Scientist: The target is the tRNA-binding domain of the phenylalanine--tRNA ligase beta subunit from Brucella suis biovar 1.

Target sequence: RAAFRAFTIARVLTATRHPDADKLQVLSVDTGDGKPVQVVCGAPNARAGLVGVLGRPGDYVPGLDVTLSVGKIRGVESFGMMCSERELELSDEHNGIIDLAENAPVGTSFA

Starting minibinder: GEEEEQRAVDEKADRVYDLLGELVEEYLPGLVSENEILAVLMSDAAAMKRAFLAMTDEEAARFFLRLLRNR

In silico complex, binder last:
């Protein structure tokens, strides 16, 4: 079987309100490869400049026991998930997504 | 056709998102983040279009509620 790839350290470039869902934002997320990823996100702390941990279609989320896929909610596609500590089994913290140091190495694996 | 099927899937996903949010508030208040709701809806568990469309909206929402409850 293929080896699991670690989640990617990534920076939120923009965060705008979802046009049809008040609890959601649409993020453009830089993974360091010049091809930003669109992500629909419901975390209260998501904002432009945040450096966090991105899961993409095909990545396994151990805290939920699911494998991510491309989705669409109220007309906006999402190609990933910015993860909380609970989803990665790092702690029980789940009220926000992981918020790493500003200088964290975007584009590398999050171990 | 396939385009009409995808539209039906997308519309159902929106209804199931609303229902699942209501069920989480009722049965798992404070225990599930909005992001976790999105993640199960945008997962391999939801990617089987035929199974998803064959369920009622409520059946699908309760299936996802079980995934969130059992973690």
């Amino acid at each position: 079987r293929a080896a699991f790839r670690a989640f990617t350290i990534a920076r939120v470039l923009t965060a705008t309100r979802h046009p049809d869902a008040d609890k959601l934002q649409v993020l453009s997320v830089d993974t360091g490869d010049g091809k930003p990823v669109q992500v629909v996100c419901g975390a209260p702390n998501a904002r432009a400049g945040l450096v966090g941990v991105l899961g993409r279609p095909g990545d396994y989320v151990p805290g939920l026991d699911v494998t991510l896929s491309v989705g669409k909610i109220r007309g906006v596609e999402s190609f990933g998930m910015m993860c909380s500590e609970r989803e990665l089994e790092l702690s029980d913290e789940h009220n926000g997504i992981i918020d790493l140091a500003e200088n964290a190495p975007v584009g590398t694996s999050f171990a | 056709g396939e385009e009409e099927e995808q539209r039906a899937v997308d519309e159902k996903a929106d209804r199931v998102y609303d229902l699942l949010g209501e069920l989480v508030e009722e049965y798992l208040p404070g225990l599930v983040s909005e992001n976790e709701i999105l993640a199960v809806l945008m997962s391999d568990a939801a990617a089987m279009k035929r199974a998803f469309l064959a369920m009622t909206d409520e059946e699908a929402a309760r299936f996802f509620l079980r995934l969130l409850r059992n973690r």

Colleague: All structures and binding effects here are computed, not measured.

Scientist: If we make E36W in the binder, do we lose affinity?

Colleague: Yes, predicted affinity falls. Glu36, on helix 2, forms a salt bridge with target Arg86, despite sitting near the target's negative Glu87. Tryptophan lies against both, keeps the contact with target Leu64 and hydrogen-bonds to Glu87. A neutral ring may be a poor substitute for a charge beside this pair. The starting sequence remains the working design.

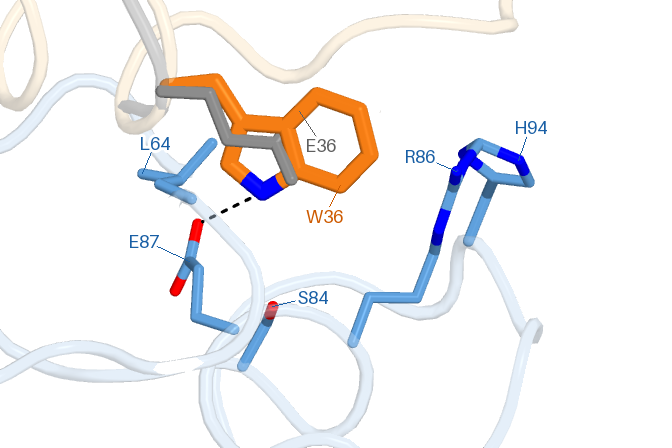
E36W, with the old side chain gray, the new one orange, and target residues including Leu64, Arg86 and Glu87 blue. Dashes in these pictures mark polar contacts in a single prediction; the description keeps to bonds found in a majority of the models.

Scientist: Could L31P weaken the interaction with the target?

Colleague: Unlikely; it is predicted to stay similar. Leu31, in a binder loop, hydrogen-bonds through its backbone to target Arg86. Proline gives up that bond but rests against target His94, perhaps an even trade. We keep leucine.

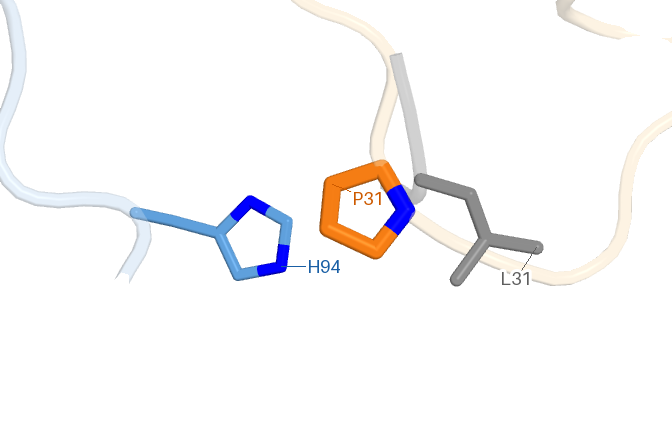
L31P beside target His94.

Scientist: How would you characterise the impact of S33N+E36Y on the bound state?

Colleague: The modelled bound state is destabilised, and the binder shifts. Loop residue Ser33 hardly reaches the target, whereas Asn33 hydrogen-bonds to target Glu87 and the Met82 backbone. Tyr36 leaves target Arg86 for the surface around Leu68, Ile73 and Met81, and binder Asp10 loses its salt bridge to target Lys72. This mutant alone cannot apportion the blame, and neither mutation is kept.

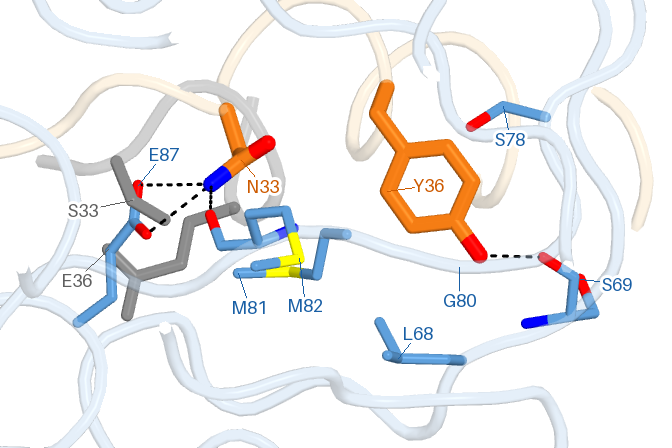
S33N+E36Y, with the old binder laid onto the new pose, near target Leu68, Met81, Met82 and Glu87.

Scientist: Is the D10E mutant worth synthesizing if my goal is tighter binding?

Colleague: Probably not; predicted binding looks unchanged. At this helix 1 position, either acid contacts target Lys72 and forms a salt bridge with it, so the extra methylene seems to add nothing. Asp10 stays.

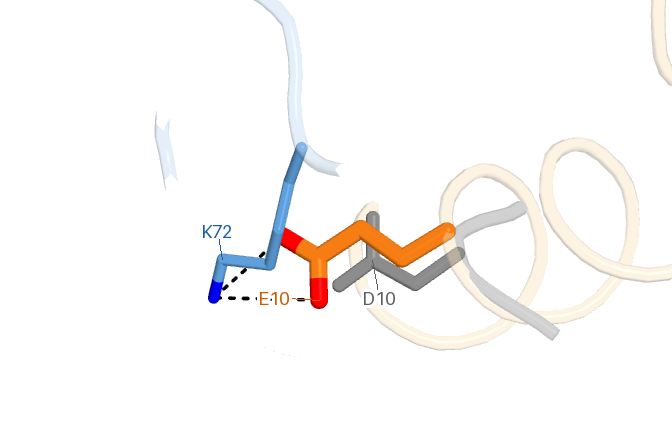
D10E beside target Lys72.

Scientist: What does L67K do to binding?

Colleague: It strengthens predicted binding. Leu67, on helix 4, has no lasting contact with the target, but lysine's long side chain ends in an amine that hydrogen-bonds to the backbone of target Asp65. Helix 2 also adjusts: binder Val40, Met42 and Ser43 gain contacts with target Leu64, Lys72 and Leu68, respectively, while binder Met42 and Asp44 lose backbone hydrogen bonds to target Ser69 and Thr67. The new bond and packing plausibly outweigh those losses. L67K joins the working design.

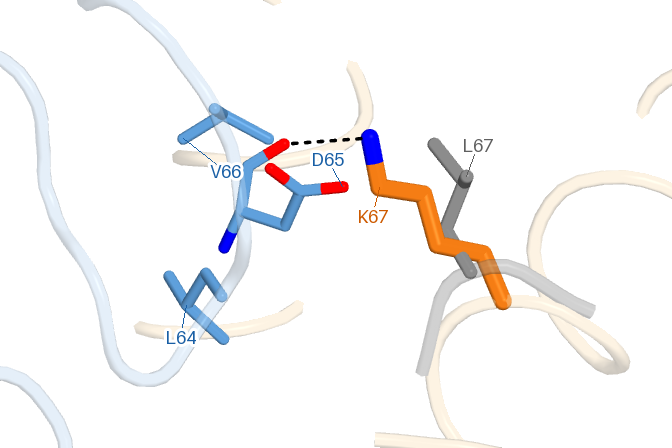
L67K beside target Leu64, Asp65 and Val66.

Scientist: If we make N35K, do we lose affinity?

Colleague: Yes, predicted affinity falls sharply. Asn35, on helix 2, hydrogen-bonds to the target backbone at Gly42 and Met82. Lysine keeps the Met82 bond and adds a salt bridge with target Glu87, but loses the Gly42 bond, and binder Ala39 and Ser43 lose contacts too. The site appears to suit a short amide better than a long cation, so Asn35 stays.

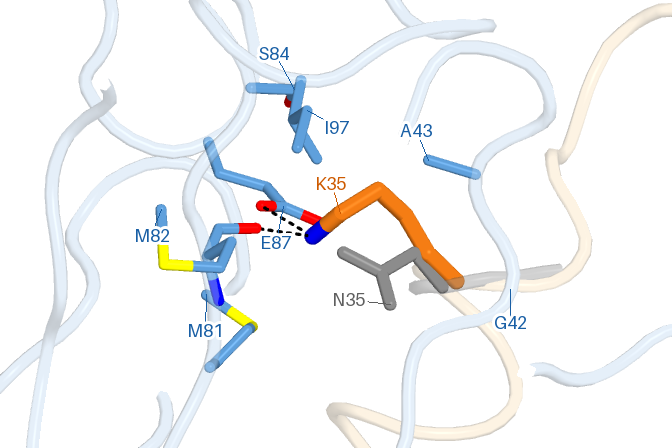
N35K among target Gly42, Ala43, Met82, Glu87 and Ile97.

Scientist: Could D44H+L68E weaken the interaction?

Colleague: Yes, it is predicted to weaken it greatly. On helix 2, histidine leans on target Val66, which Asp44 only grazes. On helix 4, residue 68 merely brushes target Leu64 before and after. Binder Arg71 gains a hydrogen bond to the target's Gly63 backbone, but Lys67 loses its bond to target Asp65. That loss may matter, though I cannot pin it on either mutation. Both are dropped.

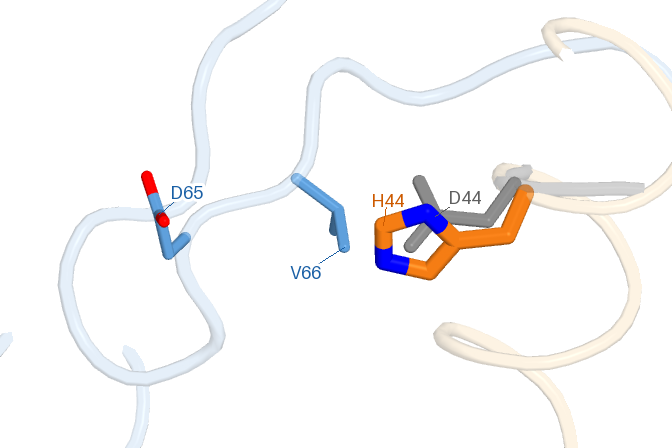
D44H beside target Asp65 and Val66.

Scientist: How would you characterise the impact of E36R on the bound state?

Colleague: Its predicted stability is essentially unaltered. Reversing the charge swaps the salt bridge with target Arg86 for one with target Glu87, leaving Arg86 as the like-charged neighbour. Arginine also hydrogen-bonds to the target's Gly63 backbone. This mixed patch apparently accepts either charge. The working design keeps Glu36.

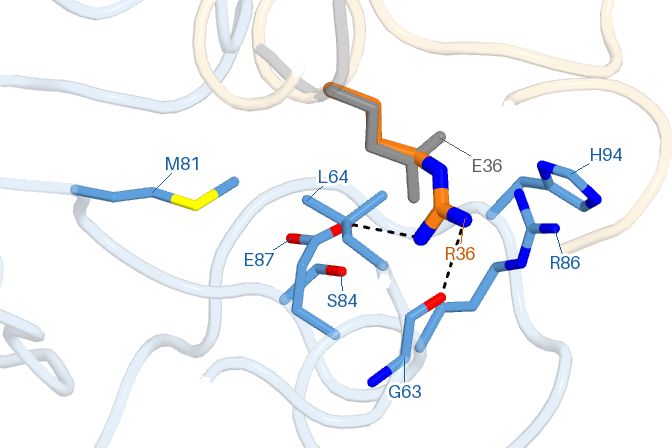
E36R near target Gly63, Leu64, Arg86 and Glu87.

Scientist: Is A51P worth synthesizing for tighter binding?

Colleague: Probably not; computed binding is about the same. Position 51 is on helix 3, where neither alanine nor proline makes a persistent target contact. Proline can strain a helix, but no binding penalty shows here. It is not carried forward.

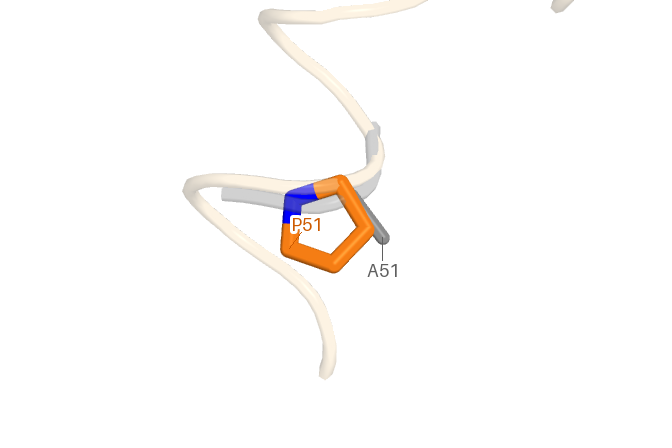
A51P, with no target residue close enough to be drawn.

Scientist: What does E36Y do to binding without S33N?

Colleague: It weakens predicted binding. Tyrosine lies against target Leu64, Arg86 and Glu87 but forms no salt bridge. The hydrogen bonds from binder Leu31 to target Arg86 and from binder Ser43 to target Ser69 also disappear. With tryptophan and arginine in mind, I infer that this position prefers a flexible, charged side chain to an aromatic one. Glu36 stays.

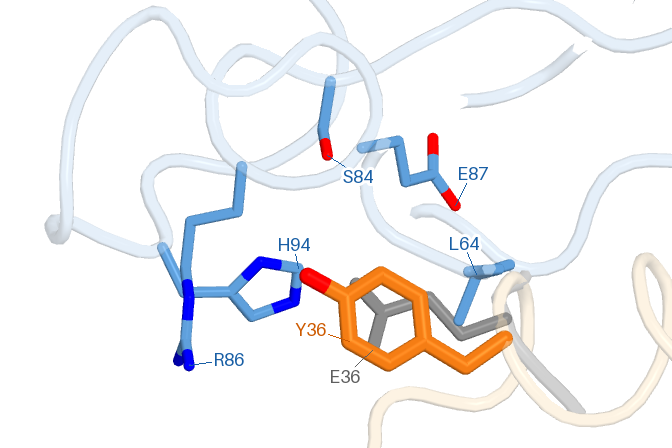
E36Y near target Leu64, Arg86 and Glu87.

Scientist: If we make A39N, do we lose affinity?

Colleague: No, we are predicted to gain it. This helix 2 residue touches target Met81 either way, so its own contacts do not explain the gain. Elsewhere, binder Tyr17 and Asn35 settle against target Leu24 and Gly42, and binder Arg71 bonds to the target's Gly63 backbone, while some other contacts with target Leu24 and Leu64 fade. A subtle reseating may be responsible. A39N joins L67K in the working design.

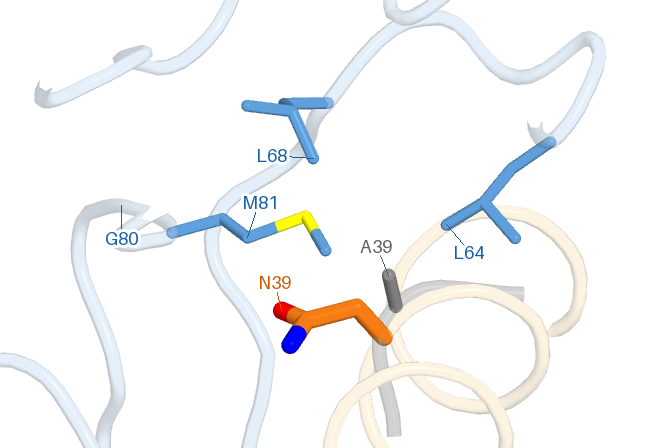
A39N near target Leu64, Leu68, Gly80 and Met81.

Scientist: Could A13I+A51E weaken the interaction?

Colleague: Unlikely; it is expected to strengthen it. On helix 1, Ala13 only skims target Ile73, and isoleucine only skims target Lys72 and Ile73. Residue 51 still has no stable target contact. Binder Leu38 even loses touch with target Cys41, and Arg71 loses its bond to target Gly63. The contacts do not explain the improvement, and neither mutation can be credited alone. Both enter the working design.

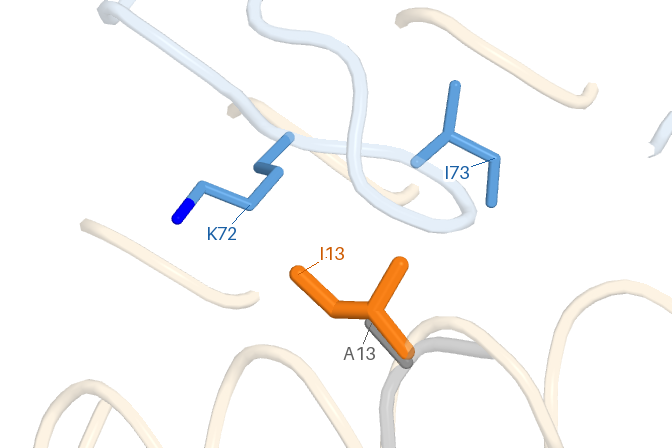
A13I beside target Lys72 and Ile73.

Scientist: How would you characterise the impact of N35D+L38D on the bound state?

Colleague: It is predicted to be severely destabilised, and the mutant cannot be placed reliably on the target. In the working design, Asn35 bonds to the target backbone, while Leu38, also on helix 2, nestles against target Leu24, Val40 and Ile73. Aspartate lacks the amide's hydrogen-bond donor at 35 and would put a charge against hydrophobic residues at 38. Either could be costly, and neither is kept.

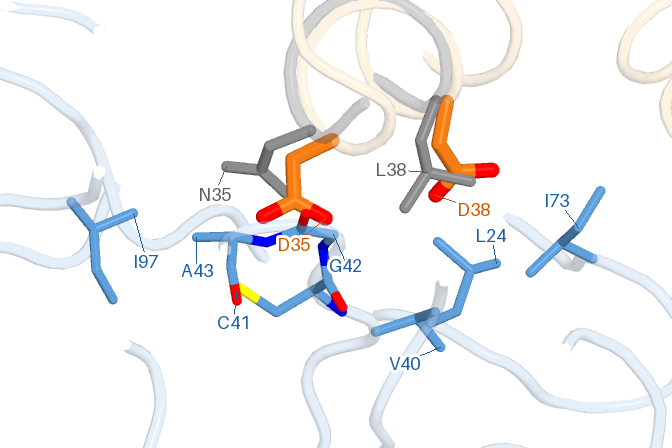
N35D+L38D laid onto the earlier design's pose, near target Leu24, Val40, Gly42 and Ile73.

Scientist: Is M42R worth synthesizing if I want tighter binding?

Colleague: No, it is predicted to bind far worse. Met42, on helix 2, fits against target Gly71, Lys72, Ile73 and Ser78. Of those, arginine retains only Gly71, though it hydrogen-bonds to the target backbone at Ser69 and Gly80. These bonds probably cannot repay the lost packing and the cost of stripping water from a charge. Met42 stays.

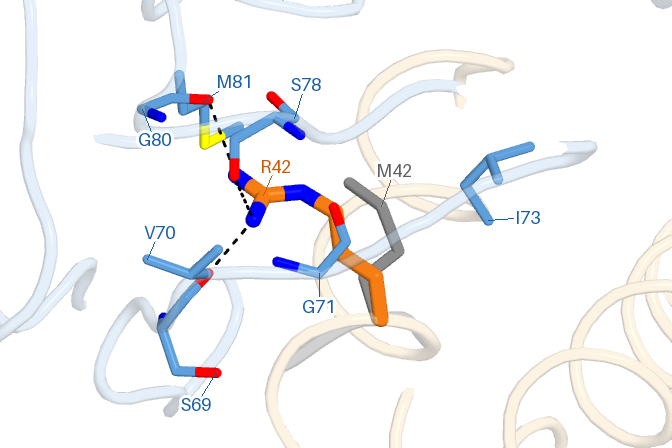
M42R among target Ser69, Gly71, Ile73, Ser78 and Gly80.

Scientist: What does N35M do to binding?

Colleague: It greatly weakens predicted binding. Methionine touches target Gly42, Ala43, Ser84, Gly96 and Ile97, but loses asparagine's hydrogen bonds to the Gly42 and Met82 backbone. As with lysine, broader contact seems no substitute for a well-placed amide. We keep Asn35.

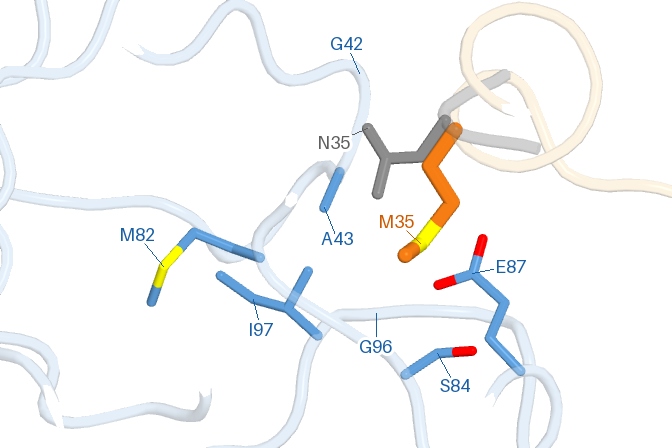
N35M among target Gly42, Ala43, Met82, Ser84 and Ile97.

Scientist: If we make N39L+R71I, do we lose affinity?

Colleague: Yes, computed affinity falls steeply. Leu39 reaches beyond target Met81 to Val61, Leu64, Val66 and Leu68. At the binder's C-terminus, Ile71 meets target Leu64 and removes a positive charge near target Arg86. However, binder Leu38 loses target Val40 and Ile73, and binder Tyr17 loses target Leu24. The added hydrophobic contacts may displace more useful ones, though the mutations' effects cannot be separated. Both are set aside.

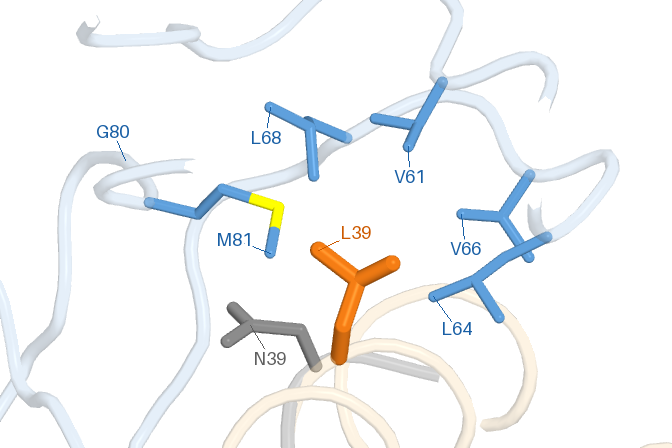
N39L among target Val61, Leu64, Val66, Leu68 and Met81.

Scientist: Could G30H weaken the interaction?

Colleague: Unlikely; modelled binding stays similar. This loop residue hydrogen-bonds to target His94 through its backbone, and histidine does the same, which may be why the side chain matters little. Gly30 stays.

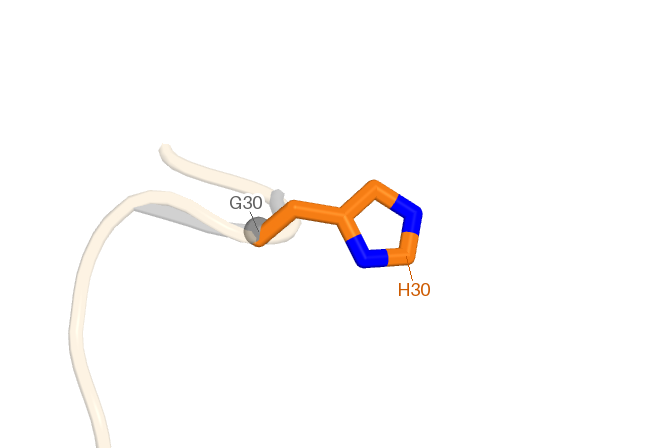
G30H, with no target residue close enough to be drawn.

Scientist: How would you characterise the impact of D14Y+N39Y on the bound state?

Colleague: The predicted bound state is strongly destabilised. On helix 1, Tyr14 touches target Ala21, Ile73 and Arg74 but lacks Asp14's hydrogen bond to the Arg74 backbone. Tyr39 keeps target Met81 and adds hydrogen bonds to target Ser78 and the backbone of Val40 and Gly80. Meanwhile, binder Asp18 loses its salt bridge to Arg74, and binder Tyr17 and Glu34 part from target Ile73 and Lys23. Either ring might disturb the surrounding fit. Neither is kept.

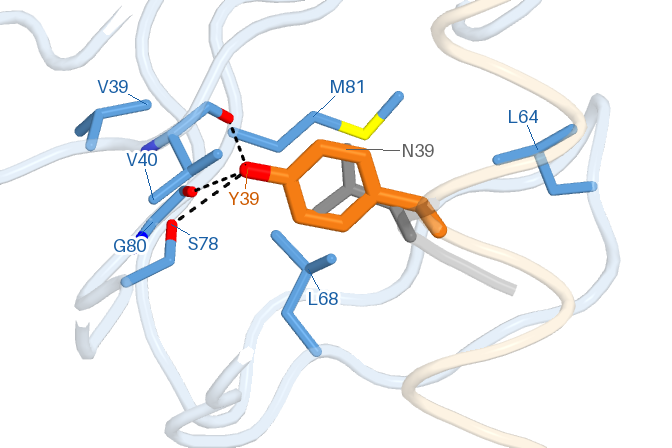
N39Y among target Val40, Ser78, Gly80 and Met81.

Scientist: Which design ranks best overall?

Colleague: The one carrying A13I+A39N+A51E+L67K. It is predicted to bind far better than the start, and its interface is modelled with confidence.

Final sequence: GEEEEQRAVDEKIDRVYDLLGELVEEYLPGLVSENEILNVLMSDAAAMKREFLAMTDEEAARFFLRKLRNR

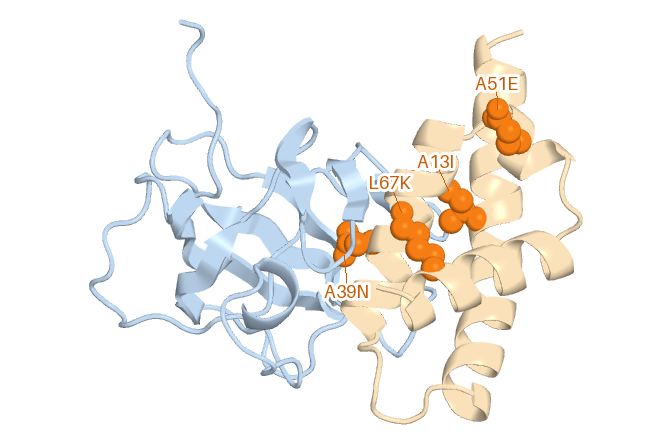
The whole final complex, with the target pale blue, the binder pale orange and side chains that differ from the start as orange spheres.

Scientist: So what does this target want from a binder?

Colleague: The predictions favor an interface centred on helix 2. They want a short amide at binder position 35 for the target's Gly42 and Met82 backbone, and hydrophobic Leu38 and Met42 around target Ile73. Asparagine is preferred to alanine at 39, and a flexible side chain of either charge suits 36, beside target Arg86 and Glu87.

Around that core, the favored design uses helix 1 acids: Asp or Glu at 10 for target Lys72, and Asp14 and Asp18 for target Arg74, with Tyr17 against target Leu24 and Ile73. On helix 4, Lys67 reaches the target's Asp65 backbone. Binder Ile13 and Glu51 are favored together, for unclear reasons, while loop positions 30 and 31 tolerate the mutations tried.

The predictions argue against lysine or methionine at 35, aromatics at 36 and arginine at 42. They also disfavor aspartates at 35 and 38, D44H+L68E, and bulky residues at 39, although that evidence comes only from paired mutations. Extra contacts are a poor guide when they come at the expense of existing hydrogen bonds and packing.